Mutating an antibody Fv against a Meloidogyne incognita ankyrin repeat protein

The target is an ankyrin repeat protein from Meloidogyne incognita, possibly a single domain of it: MDIFMASSIGNYALVEEYILNNNELVNYKNKKGWTPIMYSAQSGNMDVCKLLLDNGANPELTNDVGKNANDLAVYWGHPPFN

The starting antibody Fv, with each chain numbered sequentially: VH: QVQLQESGPGLVKPSETLSLTCTVSGGSVDSLVSVLGWIRQPPGKGLEWIGSIAFNRRTLYNPSLKSRVTISVDTSKNQFSLKMNSMTAADTAVYYCARTSEEDLYVFLALGDFAFAYWGQGTLVTVSS VL: QSALTQPPSVSGAPGQRVAISCTGSSANIGLGYDVHWYQQLPRTAPKLLIYGNDERPSGVPDRFSGSQSGTSASLVITGLQPEDEADYFCQSFDDSLRGLVFGTGTKVTVL

Modelled complex:
Amino acid sequence: MDIFMASSIGNYALVEEYILNNNELVNYKNKKGWTPIMYSAQSGNMDVCKLLLDNGANPELTNDVGKNANDLAVYWGHPPFN
Amino acid sequence: QVQLQESGPGLVKPSETLSLTCTVSGGSVDSLVSVLGWIRQPPGKGLEWIGSIAFNRRTLYNPSLKSRVTISVDTSKNQFSLKMNSMTAADTAVYYCARTSEEDLYVFLALGDFAFAYWGQGTLVTVSS
Amino acid sequence: QSALTQPPSVSGAPGQRVAISCTGSSANIGLGYDVHWYQQLPRTAPKLLIYGNDERPSGVPDRFSGSQSGTSASLVITGLQPEDEADYFCQSFDDSLRGLVFGTGTKVTVL
Repeated sequence: MDIFMASSIGNYALVEEYILNNNELVNYKNKKGWTPIMYSAQSGNMDVCKLLLDNGANPELTNDVGKNANDLAVYWGHPPFN
Repeated sequence: QVQLQESGPGLVKPSETLSLTCTVSGGSVDSLVSVLGWIRQPPGKGLEWIGSIAFNRRTLYNPSLKSRVTISVDTSKNQFSLKMNSMTAADTAVYYCARTSEEDLYVFLALGDFAFAYWGQGTLVTVSS
Repeated sequence: QSALTQPPSVSGAPGQRVAISCTGSSANIGLGYDVHWYQQLPRTAPKLLIYGNDERPSGVPDRFSGSQSGTSASLVITGLQPEDEADYFCQSFDDSLRGLVFGTGTKVTVL
């Protein structure tokens, strides 16, 4: 389990715990250029998206296919988060 | 060991609805990290992705089939299902259910990059009067 | 026309090397989506052979290898064996089609 998986499955408490243990994870990119907020946006877990934003997530970062968190939310049929 | 088994009718009349079920054993349909899919193969032809349903019940369908396809999950029976309306002779194919692996989670969590690690044996569905 | 094109067939003698191309576009492989490969033995279900362009699942021999460059990918089989006679399909995601795409398939014949 890591912050990317926790964000993707919408485990708010676990995401919060990862952030408390290491705040640098909020904008960390994995091998595909994905940040935690990209995964929560793709899955439509808007409470986790807000948690990440409140802790300094940058939603304008793009992954290796050129999509940011809001692009992923819309692309996969979720309302845009603002 | 995760295993998948398709079940349903082998013969469907034109214009009727196909209903197939995939029974999962050795794992849960309600896995927090897996994607479940349906793929078909017309005899002697290639593979066509029909659609997928993710752990959060999010569906993604092949746009050419989207108007007549529904994928759903029954957690009480550890099954997921395909319904396809308005069947024609062109829909005659072997139908496979499939599932992503829980290994290498970051690869399988990117909904655009997932690969099917587990497949059912396939079931031939013939559309004929 | 499929978004991912493969040669219809390739052949080789036992012990030889064969390569299977998967030709895509800037909407799929060239955009950065991974390529996965499946082996389908006669009258059986596909089996995941390579994922993430070049990764082998547990149990897949190292004579199978994958690579990706530009808008194309390649599956290479070295030390070709009779049991490698099968159909091989690549798979990726295509932004224009908004979905998964399988390649046209390649039949490998062992002479």

Nothing here has been measured; all structures and outcomes are computational predictions.

1. With the starting design as the reference, what does light-chain L31K/D95E do? L31 in CDR-L1 rests on target V65, while D95 in CDR-L3 forms a salt bridge with target K67 and a hydrogen bond to target Y75. The mutant ranks about the same and is not kept. Light-chain K31 still meets target V65, and E95 preserves the salt bridge, which probably explains the tie.

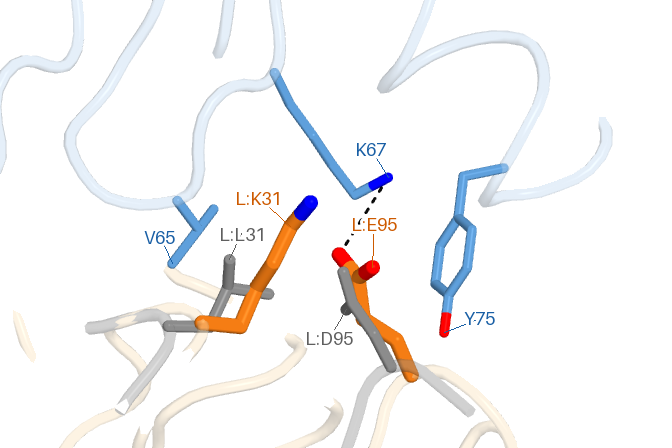
Light-chain L31K/D95E near target V65, K67 and Y75, with old side chains gray, new ones orange and target residues blue. These views use one predicted model apiece and draw its polar contacts as dashes; a bond that most other predictions lack is treated as absent in the text.

2. What about heavy-chain A54F/R57Y with light-chain R98K? The first two, in CDR-H2, have no stable target contact; R98 in CDR-L3 lies against target Y75 and hydrogen-bonds to its backbone. This mutant is expected to be a stronger binder and becomes the reference. K98 keeps both interactions and also reaches target W76, while neither new aromatic settles on the target. The added packing may help, but no mutation can be credited alone.

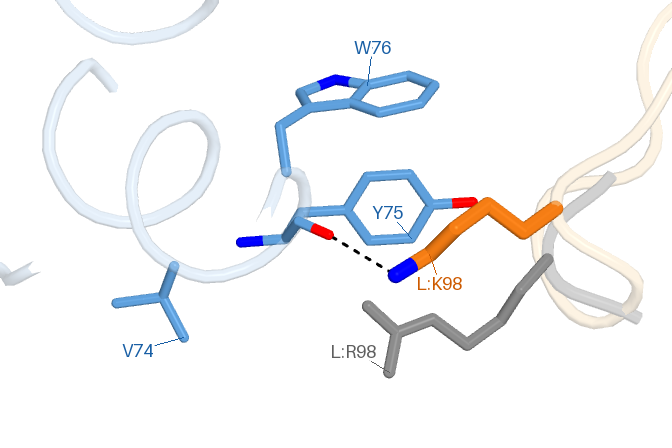
Light-chain R98K beside target V74, Y75 and W76.

3. Light-chain F93 in CDR-L3 only grazes target Y75 and W76, so does F93L matter? The mutant ranks worse. Leucine makes no lasting contact, and heavy-chain L109 and L111 lose contacts with target Q42. The ring may help position the neighboring loop.

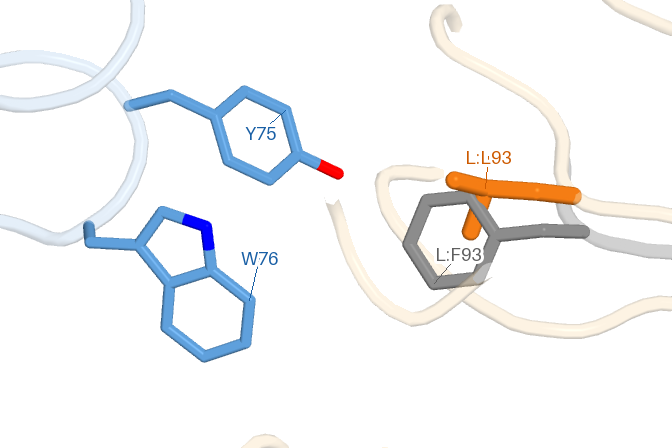
Light-chain F93L with target Y75 and W76.

4. How does heavy-chain L109N fare? This CDR-H3 leucine sits against target M5 and Y39, and its backbone hydrogen-bonds to target Q42. The mutation is expected to reduce affinity. Asparagine touches target K32 instead, probably because a polar amide suits the hydrophobic patch poorly.

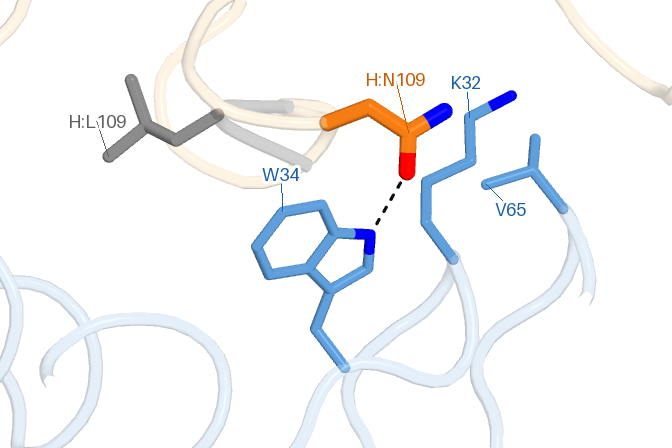
Heavy-chain L109N near target K32, W34 and V65, with the old binder overlaid on the new pose.

5. What follows from light-chain D34L/D95S? D34 in CDR-L1 pairs with target K32, and D95 engages target K67 and Y75. The mutant is far inferior by the score. L34 merely leans on target K32, S95 lies against target Y75 and W76, and the antibody shifts. Losing both salt bridges is the likely cause, though their shares are unknown.

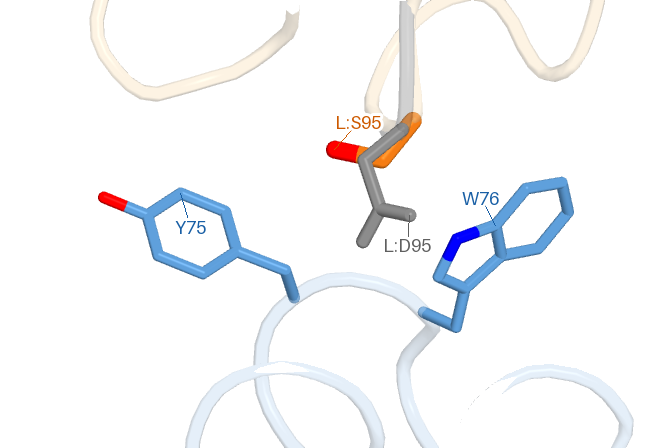
Light-chain D95S by target Y75 and W76, with the old binder superposed on the new pose.

6. Where does heavy-chain F108Q/A110Y in CDR-H3 land? The F108 backbone hydrogen-bonds to target Y39, and A110 touches target W34. It ranks worse than the reference. Y110 still meets target W34, but Q108 has no stable contact. Either mutation could have altered how the loop sits.

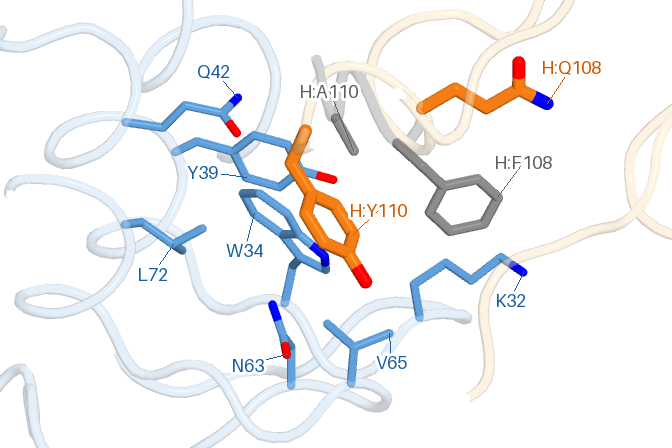
Heavy-chain F108Q/A110Y among target residues including K32, W34, Y39 and Q42.

7. What happens when heavy-chain V33L joins light-chain L31F? V33 in CDR-H1 contacts target M5, and L31 contacts target V65. A much weaker binder is expected. Both contacts survive and heavy-chain L33 adds target I9, but the antibody moves and loses backbone hydrogen bonds to target Q42 and Y75. Extra bulk at either site may push it out of register.

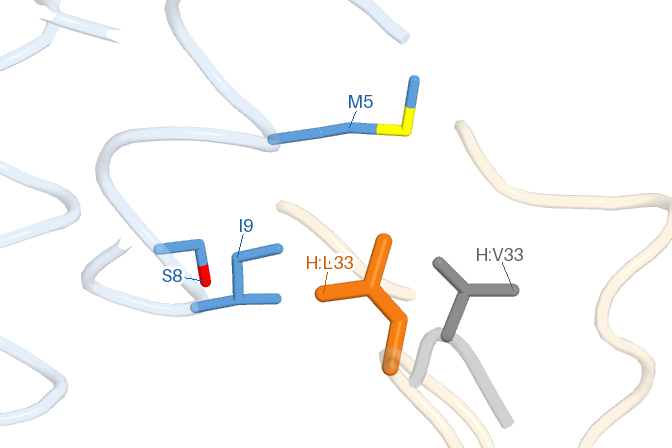
Heavy-chain V33L with target M5, S8 and I9.

8. And if heavy-chain V33L, at the same contact with target M5, comes with heavy-chain V107L, at a CDR-H3 site with no stable contact? This pair is superior by the score and is carried forward. L33 stays on target M5 and L107 gains no partner, so the contacts do not explain the improvement. The result does cast suspicion on light-chain L31F in the previous mutant.

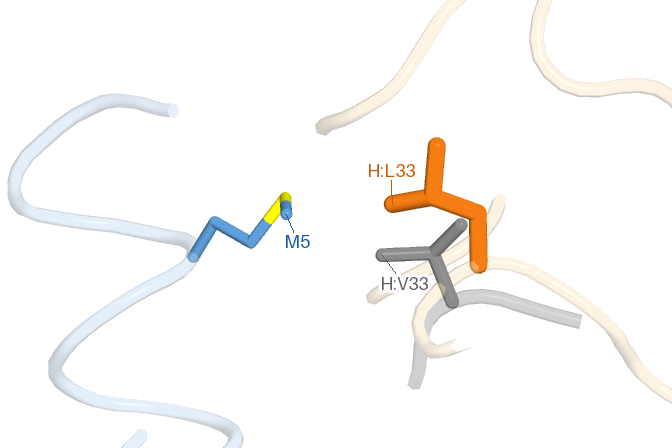
Heavy-chain V33L beside target M5.

9. What does heavy-chain L109P do, given leucine's packing on target M5 and Y39 and its backbone bond to target Q42? It is expected to reduce affinity. Proline keeps the latter two partners but loses target M5, and the binding pose changes. Its shorter reach and constrained backbone may both contribute.

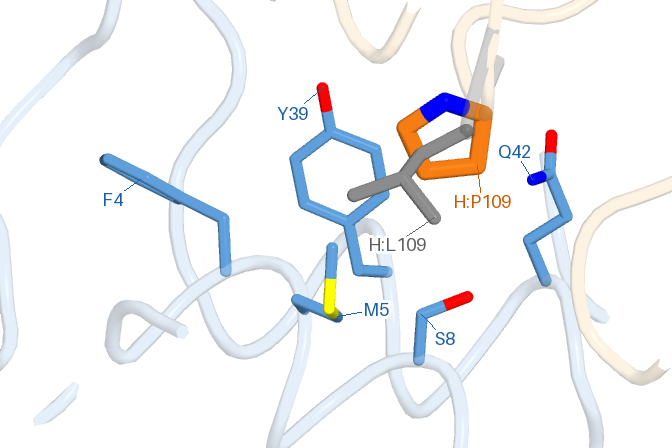
Heavy-chain L109P amid target F4, M5, S8, Y39 and Q42.

10. Heavy-chain R58 in CDR-H2 lies on target W76 and hydrogen-bonds to the backbones of target Q42 and W76, so what comes of R58I? Predicted affinity is about unchanged, and the reference stands. Isoleucine loses the hydrogen bonds but retains the packing. New contacts elsewhere, including a salt bridge from heavy-chain D113 to target K32, may compensate.

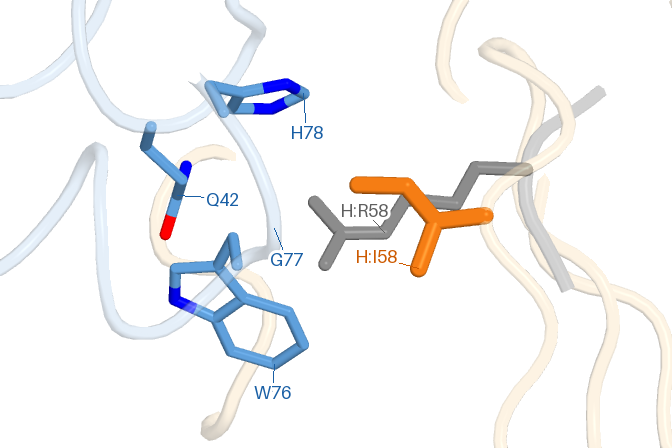
Heavy-chain R58I near target Q42, W76, G77 and H78.

11. How about light-chain G32Y/D34N/F93R? G32 in CDR-L1 brushes target D64 and V65, D34 pairs with target K32, and F93 rests on target W76. The mutant ranks far worse. Y32 and N34 hardly touch the target, and the antibody shifts, although R93 keeps target W76 and hydrogen-bonds to target Y75. The lost salt bridge is again a plausible cause, though it is not isolated.

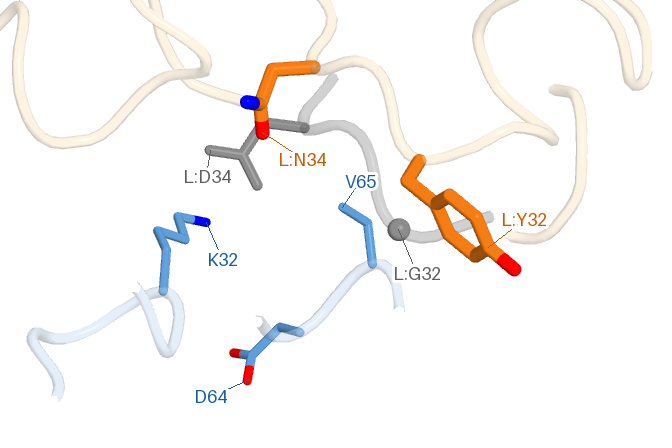
Light-chain G32Y/D34N with target K32, D64 and V65.

12. What should we expect from heavy-chain L109T/G112R with light-chain F93Y? L109 engages target M5, Y39 and Q42, G112 in CDR-H3 has no regular partner, and F93 meets target W76. This is expected to be a much weaker binder. No reliable pose emerges, so new contacts cannot be read, but a cost from replacing leucine would fit the earlier mutants there.

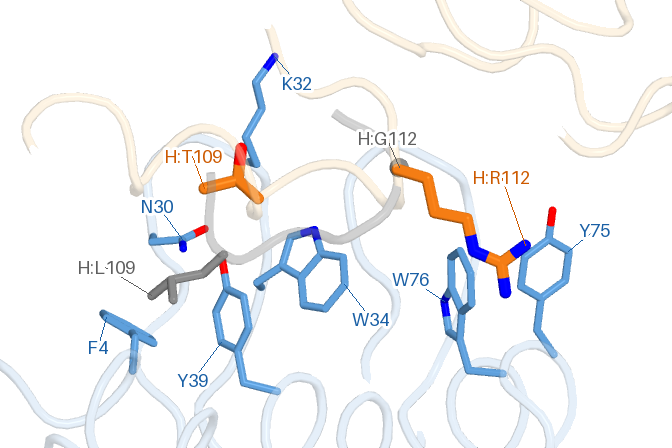
Heavy-chain L109T/G112R laid onto the earlier design's pose, near target residues including W34, Y39 and W76.

13. Does heavy-chain A110F/L111S with light-chain L31M change the ranking? A110 touches target W34; L111 in CDR-H3 packs against target Q42 and W76, with a backbone bond to the former; L31 skims target D64 and V65. The mutant comes out about level and is set aside. S111 takes over target W34, while F110 and M31 make only glancing contact. The loop seems able to rearrange, even though heavy-chain L109 loses target M5 and Q42.

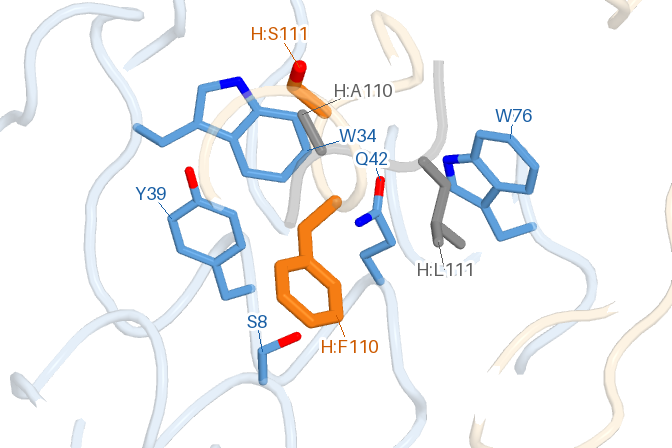
Heavy-chain A110F/L111S among target S8, W34, Y39, Q42 and W76.

14. What of light-chain D94S, at a CDR-L3 position that just brushes target Y75? It is inferior by the score. Serine makes the same faint contact, so the interface offers no clear explanation.

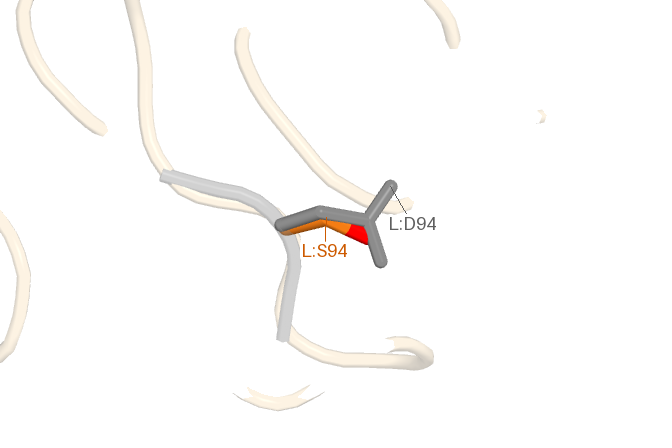
Light-chain D94S, with no target residue near enough to be drawn.

15. How does heavy-chain A110E with light-chain Y33R/F93M compare? A110 sits on target W34, Y33 in CDR-L1 on target V65, and F93 on target W76. The combination is expected to reduce affinity sharply. Its placement on the target is too uncertain to interpret, though putting charges at two packing sites may be costly.

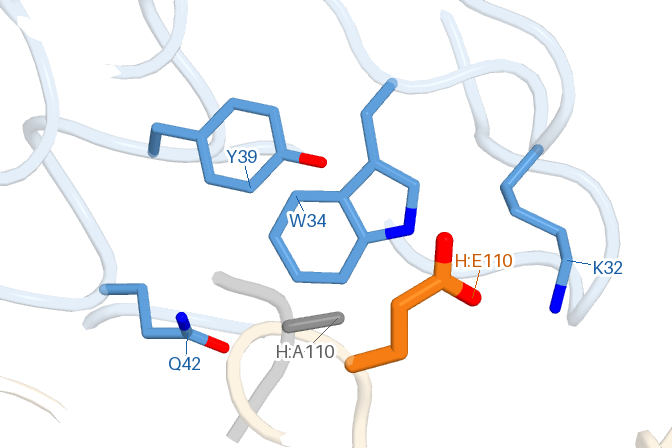
Heavy-chain A110E near target K32, W34, Y39 and Q42.

16. Heavy-chain L60 in CDR-H2 lies against target W76, so what does L60N bring? The mutation is expected to enhance affinity and joins the reference. Asparagine keeps that contact, heavy-chain R58 moves its packing from target W76 to H78, and light-chain F93 gains target Y75. A smaller, polar side chain may let its neighbors settle more favorably.

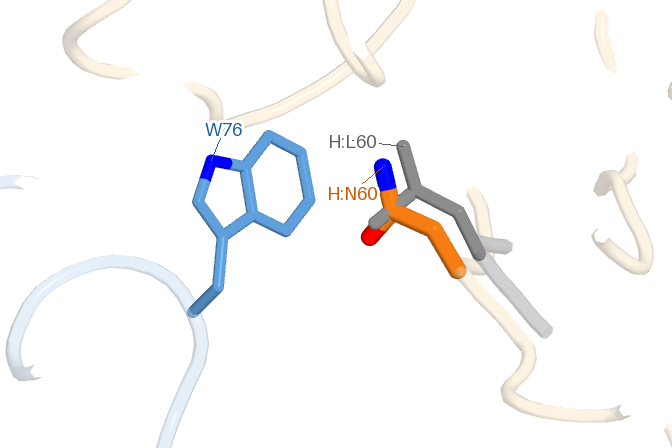
Heavy-chain L60N beside target W76.

17. What is the effect of light-chain Y33G, where tyrosine covers target V65? The mutant ranks far worse. Glycine only grazes target K32, and heavy-chain hydrogen bonds to target W76 and Q42 disappear. The ring probably provides packing and also steadies the wider interface.

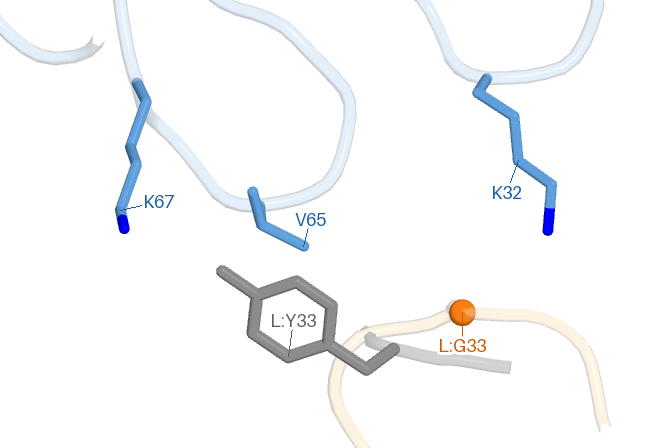
Light-chain Y33G with target K32, V65 and K67.

18. What results from heavy-chain F108I/L111F with light-chain D95G? F108 skims target M5, L111 engages target Q42 and W76, and D95 holds target K67 and Y75. The mutant is expected to be a far weaker binder. I108 and G95 make no stable contact, while F111 adds target S43 but loses its backbone hydrogen bond. The missing salt bridge is a likely contributor, though the three mutations cannot be separated.

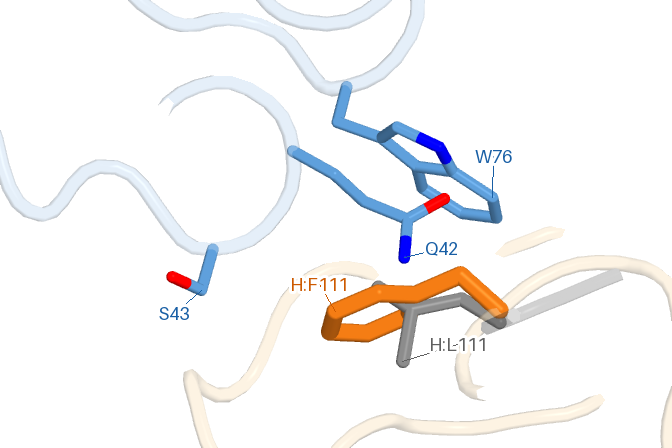
Heavy-chain L111F by target Q42, S43 and W76.

The best design is mutant 16, which carries heavy-chain V33L/A54F/R57Y/L60N/V107L and light-chain R98K. It ranks far better than the start, and its interface is predicted with confidence.

Its sequence: VH: QVQLQESGPGLVKPSETLSLTCTVSGGSVDSLLSVLGWIRQPPGKGLEWIGSIFFNYRTNYNPSLKSRVTISVDTSKNQFSLKMNSMTAADTAVYYCARTSEEDLYLFLALGDFAFAYWGQGTLVTVSS VL: QSALTQPPSVSGAPGQRVAISCTGSSANIGLGYDVHWYQQLPRTAPKLLIYGNDERPSGVPDRFSGSQSGTSASLVITGLQPEDEADYFCQSFDDSLKGLVFGTGTKVTVL

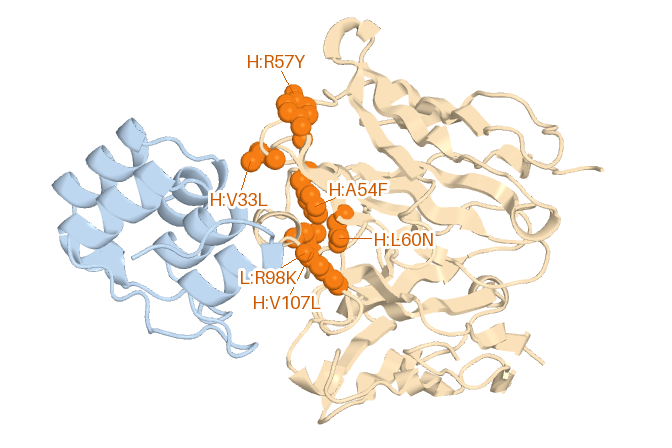
The whole final complex, with the target pale blue, the binder pale orange and side chains that differ from the start as orange spheres.

So what does this target want? The predictions favor acidic side chains at light-chain 34 and 95, facing target K32 and K67, with glutamate apparently tolerated at 95. They favor aromatic rings at light-chain 33, on target V65, and light-chain 93, on target Y75 and W76. They also favor leucine at heavy-chain 109, spanning target M5 and Y39 while its backbone bonds to target Q42. Beside target W76, asparagine is preferred to leucine at heavy-chain 60; the other retained mutations are supported only in combination.

Heavy-chain 58 accepts isoleucine, and heavy-chain 110 and 111 tolerate at least one joint change. The predictions argue against neutralizing light-chain D34, D94 or D95, removing the rings of light-chain Y33 or F93, and placing a polar residue or proline at heavy-chain 109. Less certainly, they disfavor a bulky ring at light-chain 31.